# A minibinder interface on Integrase regulator R

Target, Integrase regulator R (possibly a single domain): MNRNEPGPSTAGWLTQEAYRQFEHTASLKGLLQPFKGKGELESLAQLARSIEAQLAELMTRLEQSARHAPYSLLNLRLARQSTGAGSTFLRWRSRDFSRMGVNVWADQMNNPTHSPSLRQALYHAEIDRIALNLQMSVTHSLYRQAVECAGKMTLAEELLRQFPNPRSIQHEHSFHR

Starting binder, 63 residues: MTRKEIFEKFNRNLPDLFAAAHEFRKKNPGDDEAYKRFLQKGLLKVFAKYFADLREAGLSPNQ

Folding the sequences together gives this model.
Amino acid sequence: MNRNEPGPSTAGWLTQEAYRQFEHTASLKGLLQPFKGKGELESLAQLARSIEAQLAELMTRLEQSARHAPYSLLNLRLARQSTGAGSTFLRWRSRDFSRMGVNVWADQMNNPTHSPSLRQALYHAEIDRIALNLQMSVTHSLYRQAVECAGKMTLAEELLRQFPNPRSIQHEHSFHR
Amino acid sequence: MTRKEIFEKFNRNLPDLFAAAHEFRKKNPGDDEAYKRFLQKGLLKVFAKYFADLREAGLSPNQ
């Protein structure tokens, strides 16, 4: 057999080279490599969820900021909306919710009667909305992958326990009766 | 270092990352994928440092 691989018990399988096939895409699996075992992934998931909660609080502050000067008189508000995957993001809306999305914001930017300072404020508000949504998206994706990886490790541990190592069985008989 | 000190360091590093990501966005406007990669790598670095500090202190990743 013409193999250059080390044995499974000496090196494991999770290496930088194992992810080489994914280098052409934005793969998160290679990014989780530095974490040592299920316990760190479970803790990472809890931290990511805490960060999501903090980002959601910041989204609430942006919603409130959009209600005050210089935006207060505009037919423009922010709304927080949940995804089917359990994440949250900010959308523009009209005051009465009859219109949703970027076009509501764009109509304000295209209003020729708005001052240069109001246009600058609208621009920065859009930049902040996009940035916060991307921050939430990345954090939620990390949470989900950490949970999924930890769950797979739990299953692998359960399956391994069903077929104990001969040395483990030998020690068990020695110490337990 | 104690567990409290390690966690406080993590809590200081986290807002700094989000601020750095915002500055990265300003220098690379309109490239959402570059922003996502910057933030993903930064978050994982901050987390990895936190767990590395716990390991060096002999502390469990679970509290």

The site comprised helical target residues within L31–L55 and Y123–L142, together with loop residues P34, F35 and K36. The binder met it with two helices and a C-terminal loop. All structures and binding effects described here came from computation rather than measurement. The starting design was the first lead, and each candidate was made from the current lead and compared with it. Residues belong to the binder unless assigned to the target.

## The middle of helix 2 and the end of helix 1

With Y35→M and Q40→I in place, predicted binding fell sharply. In helix 2, Y35 had packed against target L134 and Q135 and hydrogen-bonded to the latter, while Q40 only grazed the target. Methionine cannot reproduce the ring or hydroxyl, but the candidate could not be placed reliably and neither mutation was isolated.

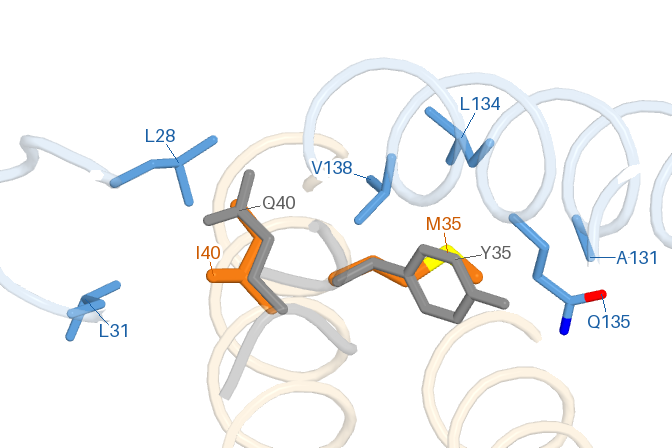
Y35→M and Q40→I near target L31, L134, Q135 and V138, with old side chains gray, new ones orange and target residues blue. Dashes in these pictures mark polar contacts in a single prediction; the text counts only contacts that most of the models share.

With R25→F in helix 1, the modelled binder appeared to outbind the current lead by a wide margin. Arginine had skimmed target I130 and L134, whereas phenylalanine packed against target I127, I130 and A131, a nonpolar patch that probably suits a ring better than a charge. The pose shifted, bringing H22 and Y35 against target A131, where Y35 gained a backbone hydrogen bond. This candidate became the lead.

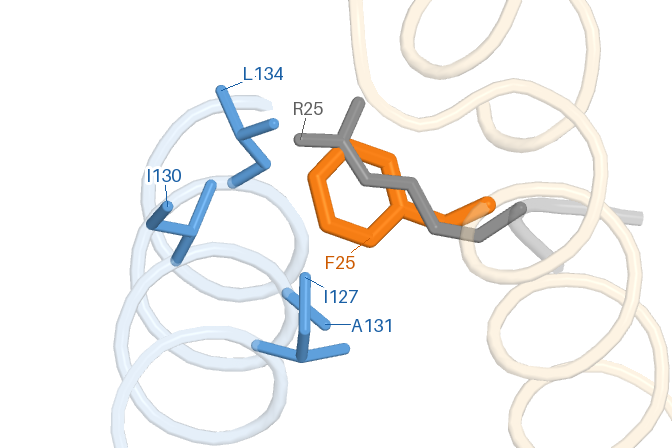
R25→F beside target I127, I130, A131 and L134.

The L39→A, P61→Q candidate was predicted to engage the target far less strongly than the current lead. L39 had packed against target Q135 and V138, and loop residue P61 against target G39 and E40, with a backbone hydrogen bond to target S43. No dependable pose emerged; lost leucine bulk or a looser loop could have been responsible.

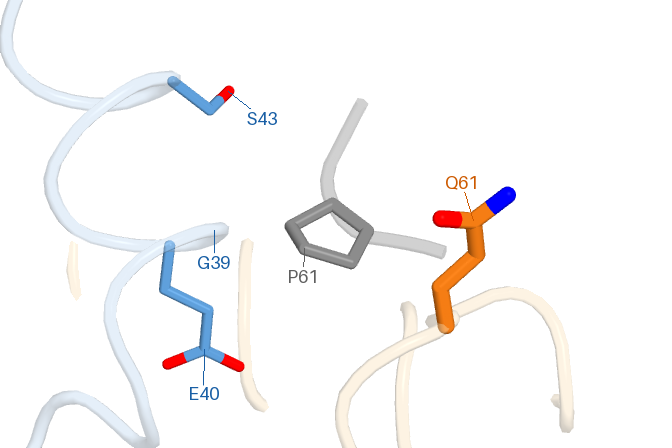
P61→Q, overlaid on the earlier pose, near target G39, E40 and S43.

With H22→L and Q40→E, computed binding rose. L22 gave up histidine's hydrogen bond to target D128 and only brushed the surface, while E40 settled against target V138. Elsewhere, F18 gained packing with target L55 and a backbone hydrogen bond to target Q135, and K26 reached target I127, although D32 and K36 lost some packing. The gain could not be assigned to either mutation, and both were carried forward.

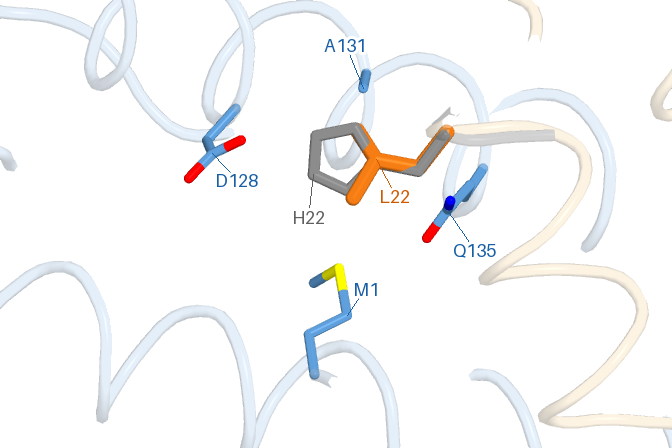
H22→L near target D128, A131 and Q135, with the old binder overlaid on the new pose.

With E23→S and D32→N, the binder appeared to match the current lead in predicted binding. Despite a shift in pose, position 23 still made no persistent contact, and N32, like aspartate, only skirted target I130 and L134. Neither mutation was kept.

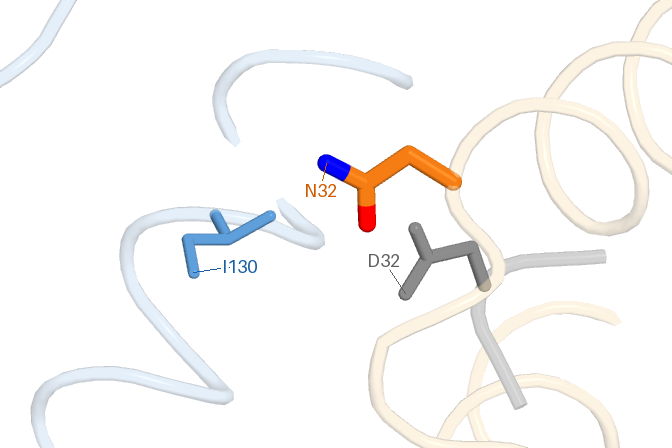
D32→N beside target I130.

## Around target L134 and Q135

The F18→L candidate was predicted to engage the target about as strongly as the current lead. Leucine retained the contacts with target Q135 but lost those with target I51 and L55, while R37 gained one with target A26. The ring thus seemed dispensable, although the lead retained it.

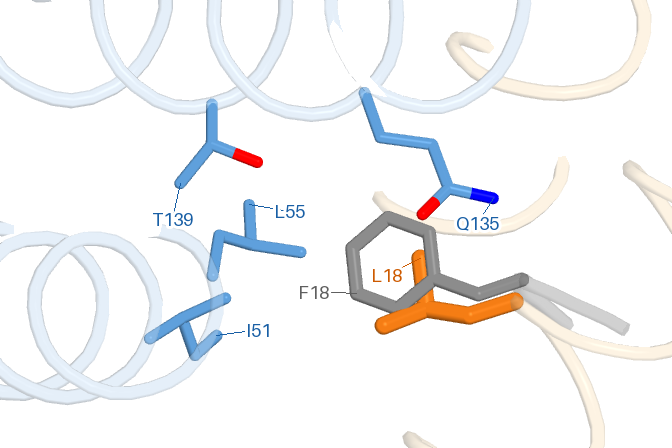
F18→L among target I51, L55, Q135 and T139.

With Y35→T and K45→W, predicted binding dropped steeply. Threonine still touched target L134 but lost tyrosine's packing with target A131 and its hydrogen bonds to target A131 and Q135. The pose shifted, and L39 left target L134. Position 45 had no lasting contact in either form, making the shorter residue 35 the likelier, though unproven, cause.

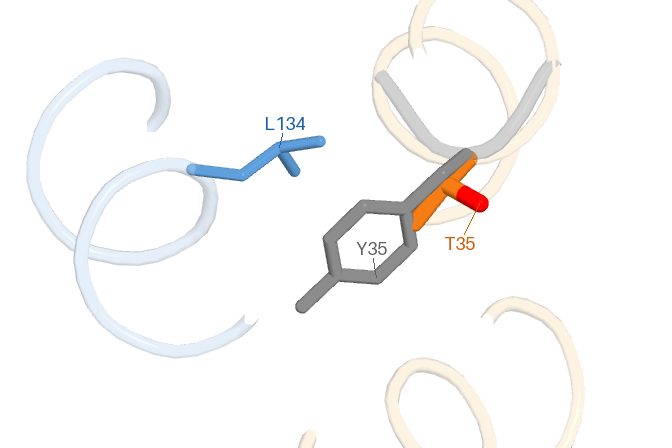
Y35→T beside target L134, with the old binder overlaid on the new pose.

With L17→M and D32→L, the modelled binder appeared to outbind the current lead. M17 stayed clear of the target, as leucine had, while L32 turned a glancing contact into packing against target L134. L43 also reached target T139, and F18 lost its backbone hydrogen bond. Since asparagine at 32 had brought no gain in its pairing, nonpolar packing was a plausible explanation, though untested alone. Both mutations entered the lead.

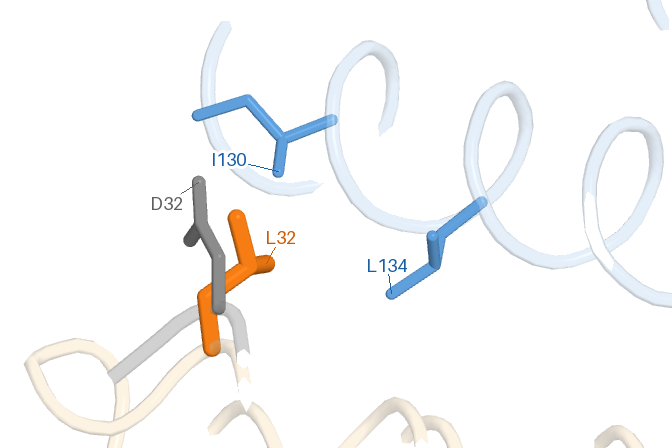
D32→L beside target I130 and L134.

The K36→P candidate was predicted to engage the target less strongly than the current lead. Proline touched target L134 as lysine had, but L32 lost its packing there. Lacking a backbone amide hydrogen, proline may have distorted helix 2 one turn from L32.

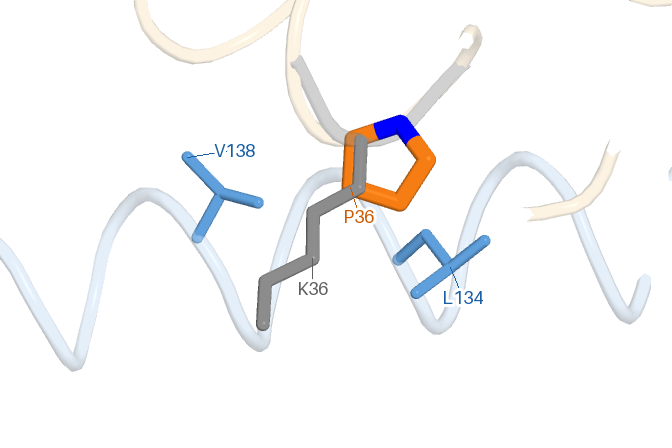
K36→P near target L134 and V138.

With Y35→T and L43→H, computed binding fell. T35 again kept only its contact with target L134. H43 still met target L142, added target V138 and hydrogen-bonded to target T139, where leucine had packed. E40 lost target V138, and K26 lost a salt bridge to target D128. The recurring loss with T35 pointed to the missing tyrosine and left histidine's own effect unresolved.

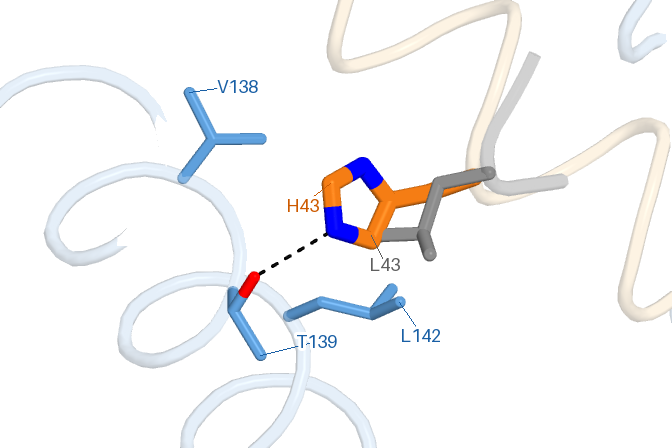
L43→H among target V138, T139 and L142.

With F18→R and K36→R, the binder appeared to underperform the current lead in predicted binding. R36 preserved the contact with target L134, but in a shifted pose R18 left target I51, L55 and Q135 for target Y19, and L43 lost target T139. Because leucine had been tolerated at 18, the charge there may have mattered more than the missing ring, although R36 could have contributed.

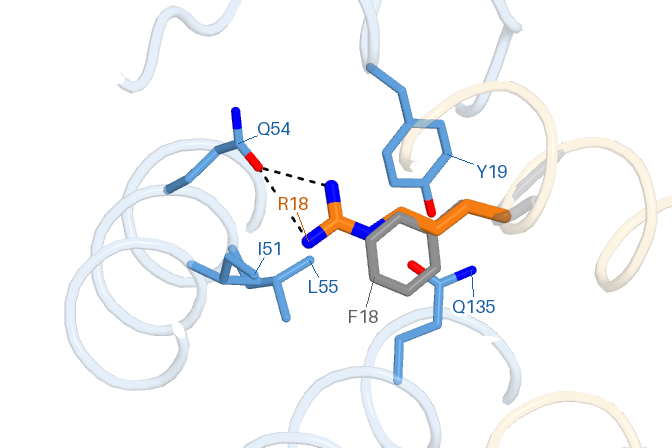
F18→R near target Y19, I51, L55 and Q135, with the old binder overlaid on the new pose.

## The target's F35 loop and the flanks of the site

The F51→K, N62→H candidate was predicted to engage the target much less strongly than the current lead. In helix 2, K51 kept target F35 and formed a salt bridge with target E40, but lost phenylalanine's packing with target S43 and L44. H62 stayed against target G39 and added a hydrogen bond to its backbone. The pose moved, and L44, R55 and P61 lost contacts, suggesting that the new polar bonds could not replace aromatic packing.

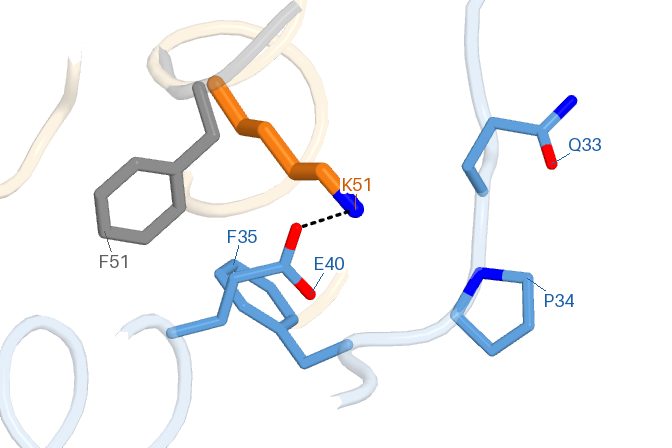
F51→K near target P34, F35 and E40, with the old binder overlaid on the new pose.

With L14→Y and N62→Y, predicted binding stayed about level. Y14 in helix 1 packed against target I51 as leucine had, and Y62 kept target G39 while adding a hydrogen bond to target E42. F18 regained its backbone hydrogen bond, but R55 lost target K36. The lead was unchanged.

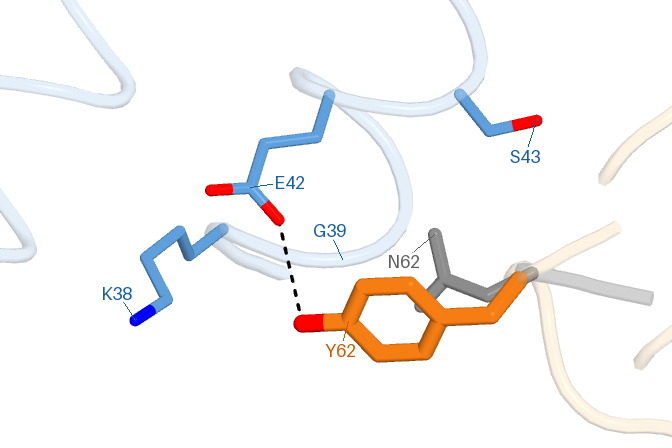
N62→Y near target G39, E42 and S43.

With A48→I in helix 2, the modelled binder appeared to match the current lead. Isoleucine packed against target P34 and F35, which alanine had hardly reached. The contacts did not explain the lack of benefit, and the mutation was not kept.

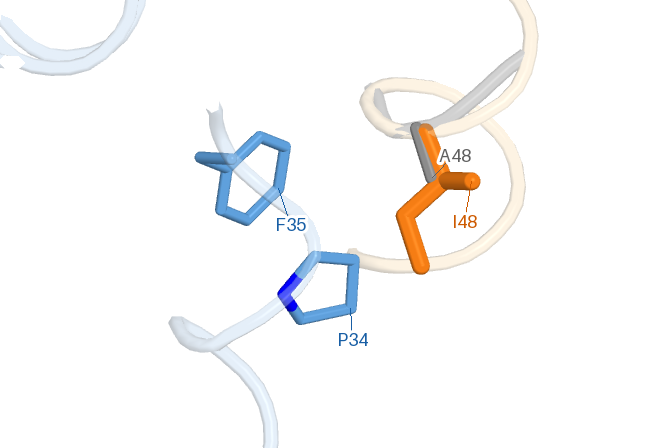
A48→I beside target P34 and F35.

The L43→N, R55→L candidate was predicted to engage the target far less strongly than the current lead, and gave no reliable pose. L43 had packed against target T139 and L142, while R55 had lain against target K36 and formed a salt bridge with target E40. Asparagine offers less nonpolar surface and leucine has no charge, so either mutation could have contributed.

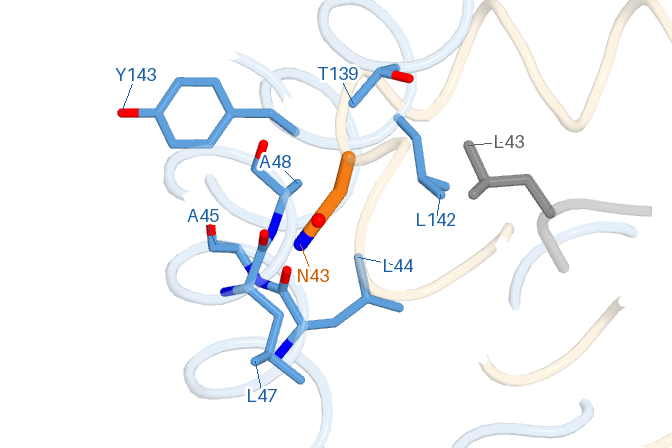
L43→N, overlaid on the earlier pose, near target L47, T139 and L142.

With L22→R, computed binding stayed about level. Where leucine had made only slight contact, arginine formed a salt bridge with target D128. K26 lost its own bridge to that residue, so one ion pair probably just replaced another. Leucine was retained.

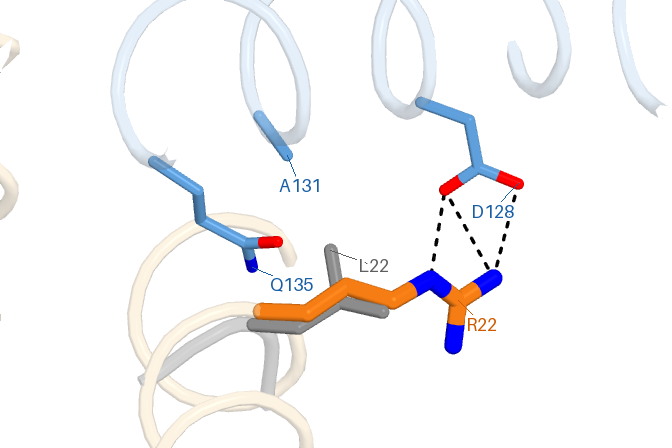
L22→R near target D128, A131 and Q135.

## The final design and the target's preferences

The best design carried L17→M, H22→L, R25→F, D32→L and Q40→E. It was predicted to bind far better than the starting binder, with a confidently modelled interface.

Final binder: MTRKEIFEKFNRNLPDMFAAALEFFKKNPGDLEAYKRFLEKGLLKVFAKYFADLREAGLSPNQ

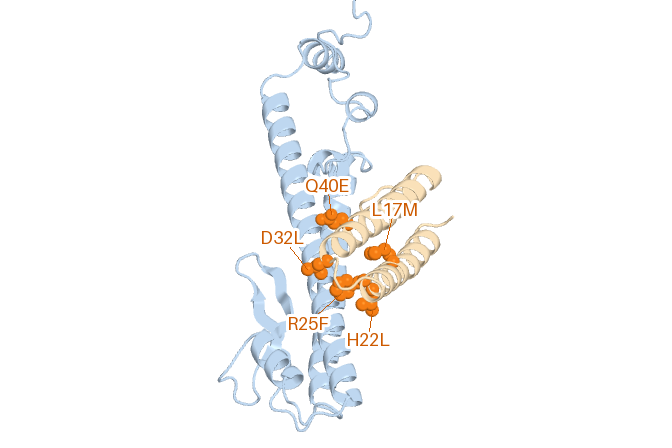
The final complex, with the target pale blue, the binder pale orange and side chains that differ from the start as orange spheres.

The predictions favored a largely nonpolar interface, most clearly phenylalanine at 25 against target I127, I130 and A131. Paired mutations also supported tyrosine at 35, which both packed and hydrogen-bonded, leucine at 32 against target L134, leucines at 39 and 43 along target V138–L142, and phenylalanine at 51 beside target F35. F10, L44, F47 and Y50 extended this surface but were never varied. At the edge, the favored design kept P61 and the salt bridges from K26 to target D128 and from R55 to target E40.

Position 18 accepted phenylalanine or leucine, and 22 accepted leucine or arginine, while extra bulk at 48, or at 14 and 62 together, brought no predicted gain. The predictions disfavored proline at 36 and, less certainly because those mutations came in pairs, replacing Y35, shortening L39, or placing charge at 18 or 51.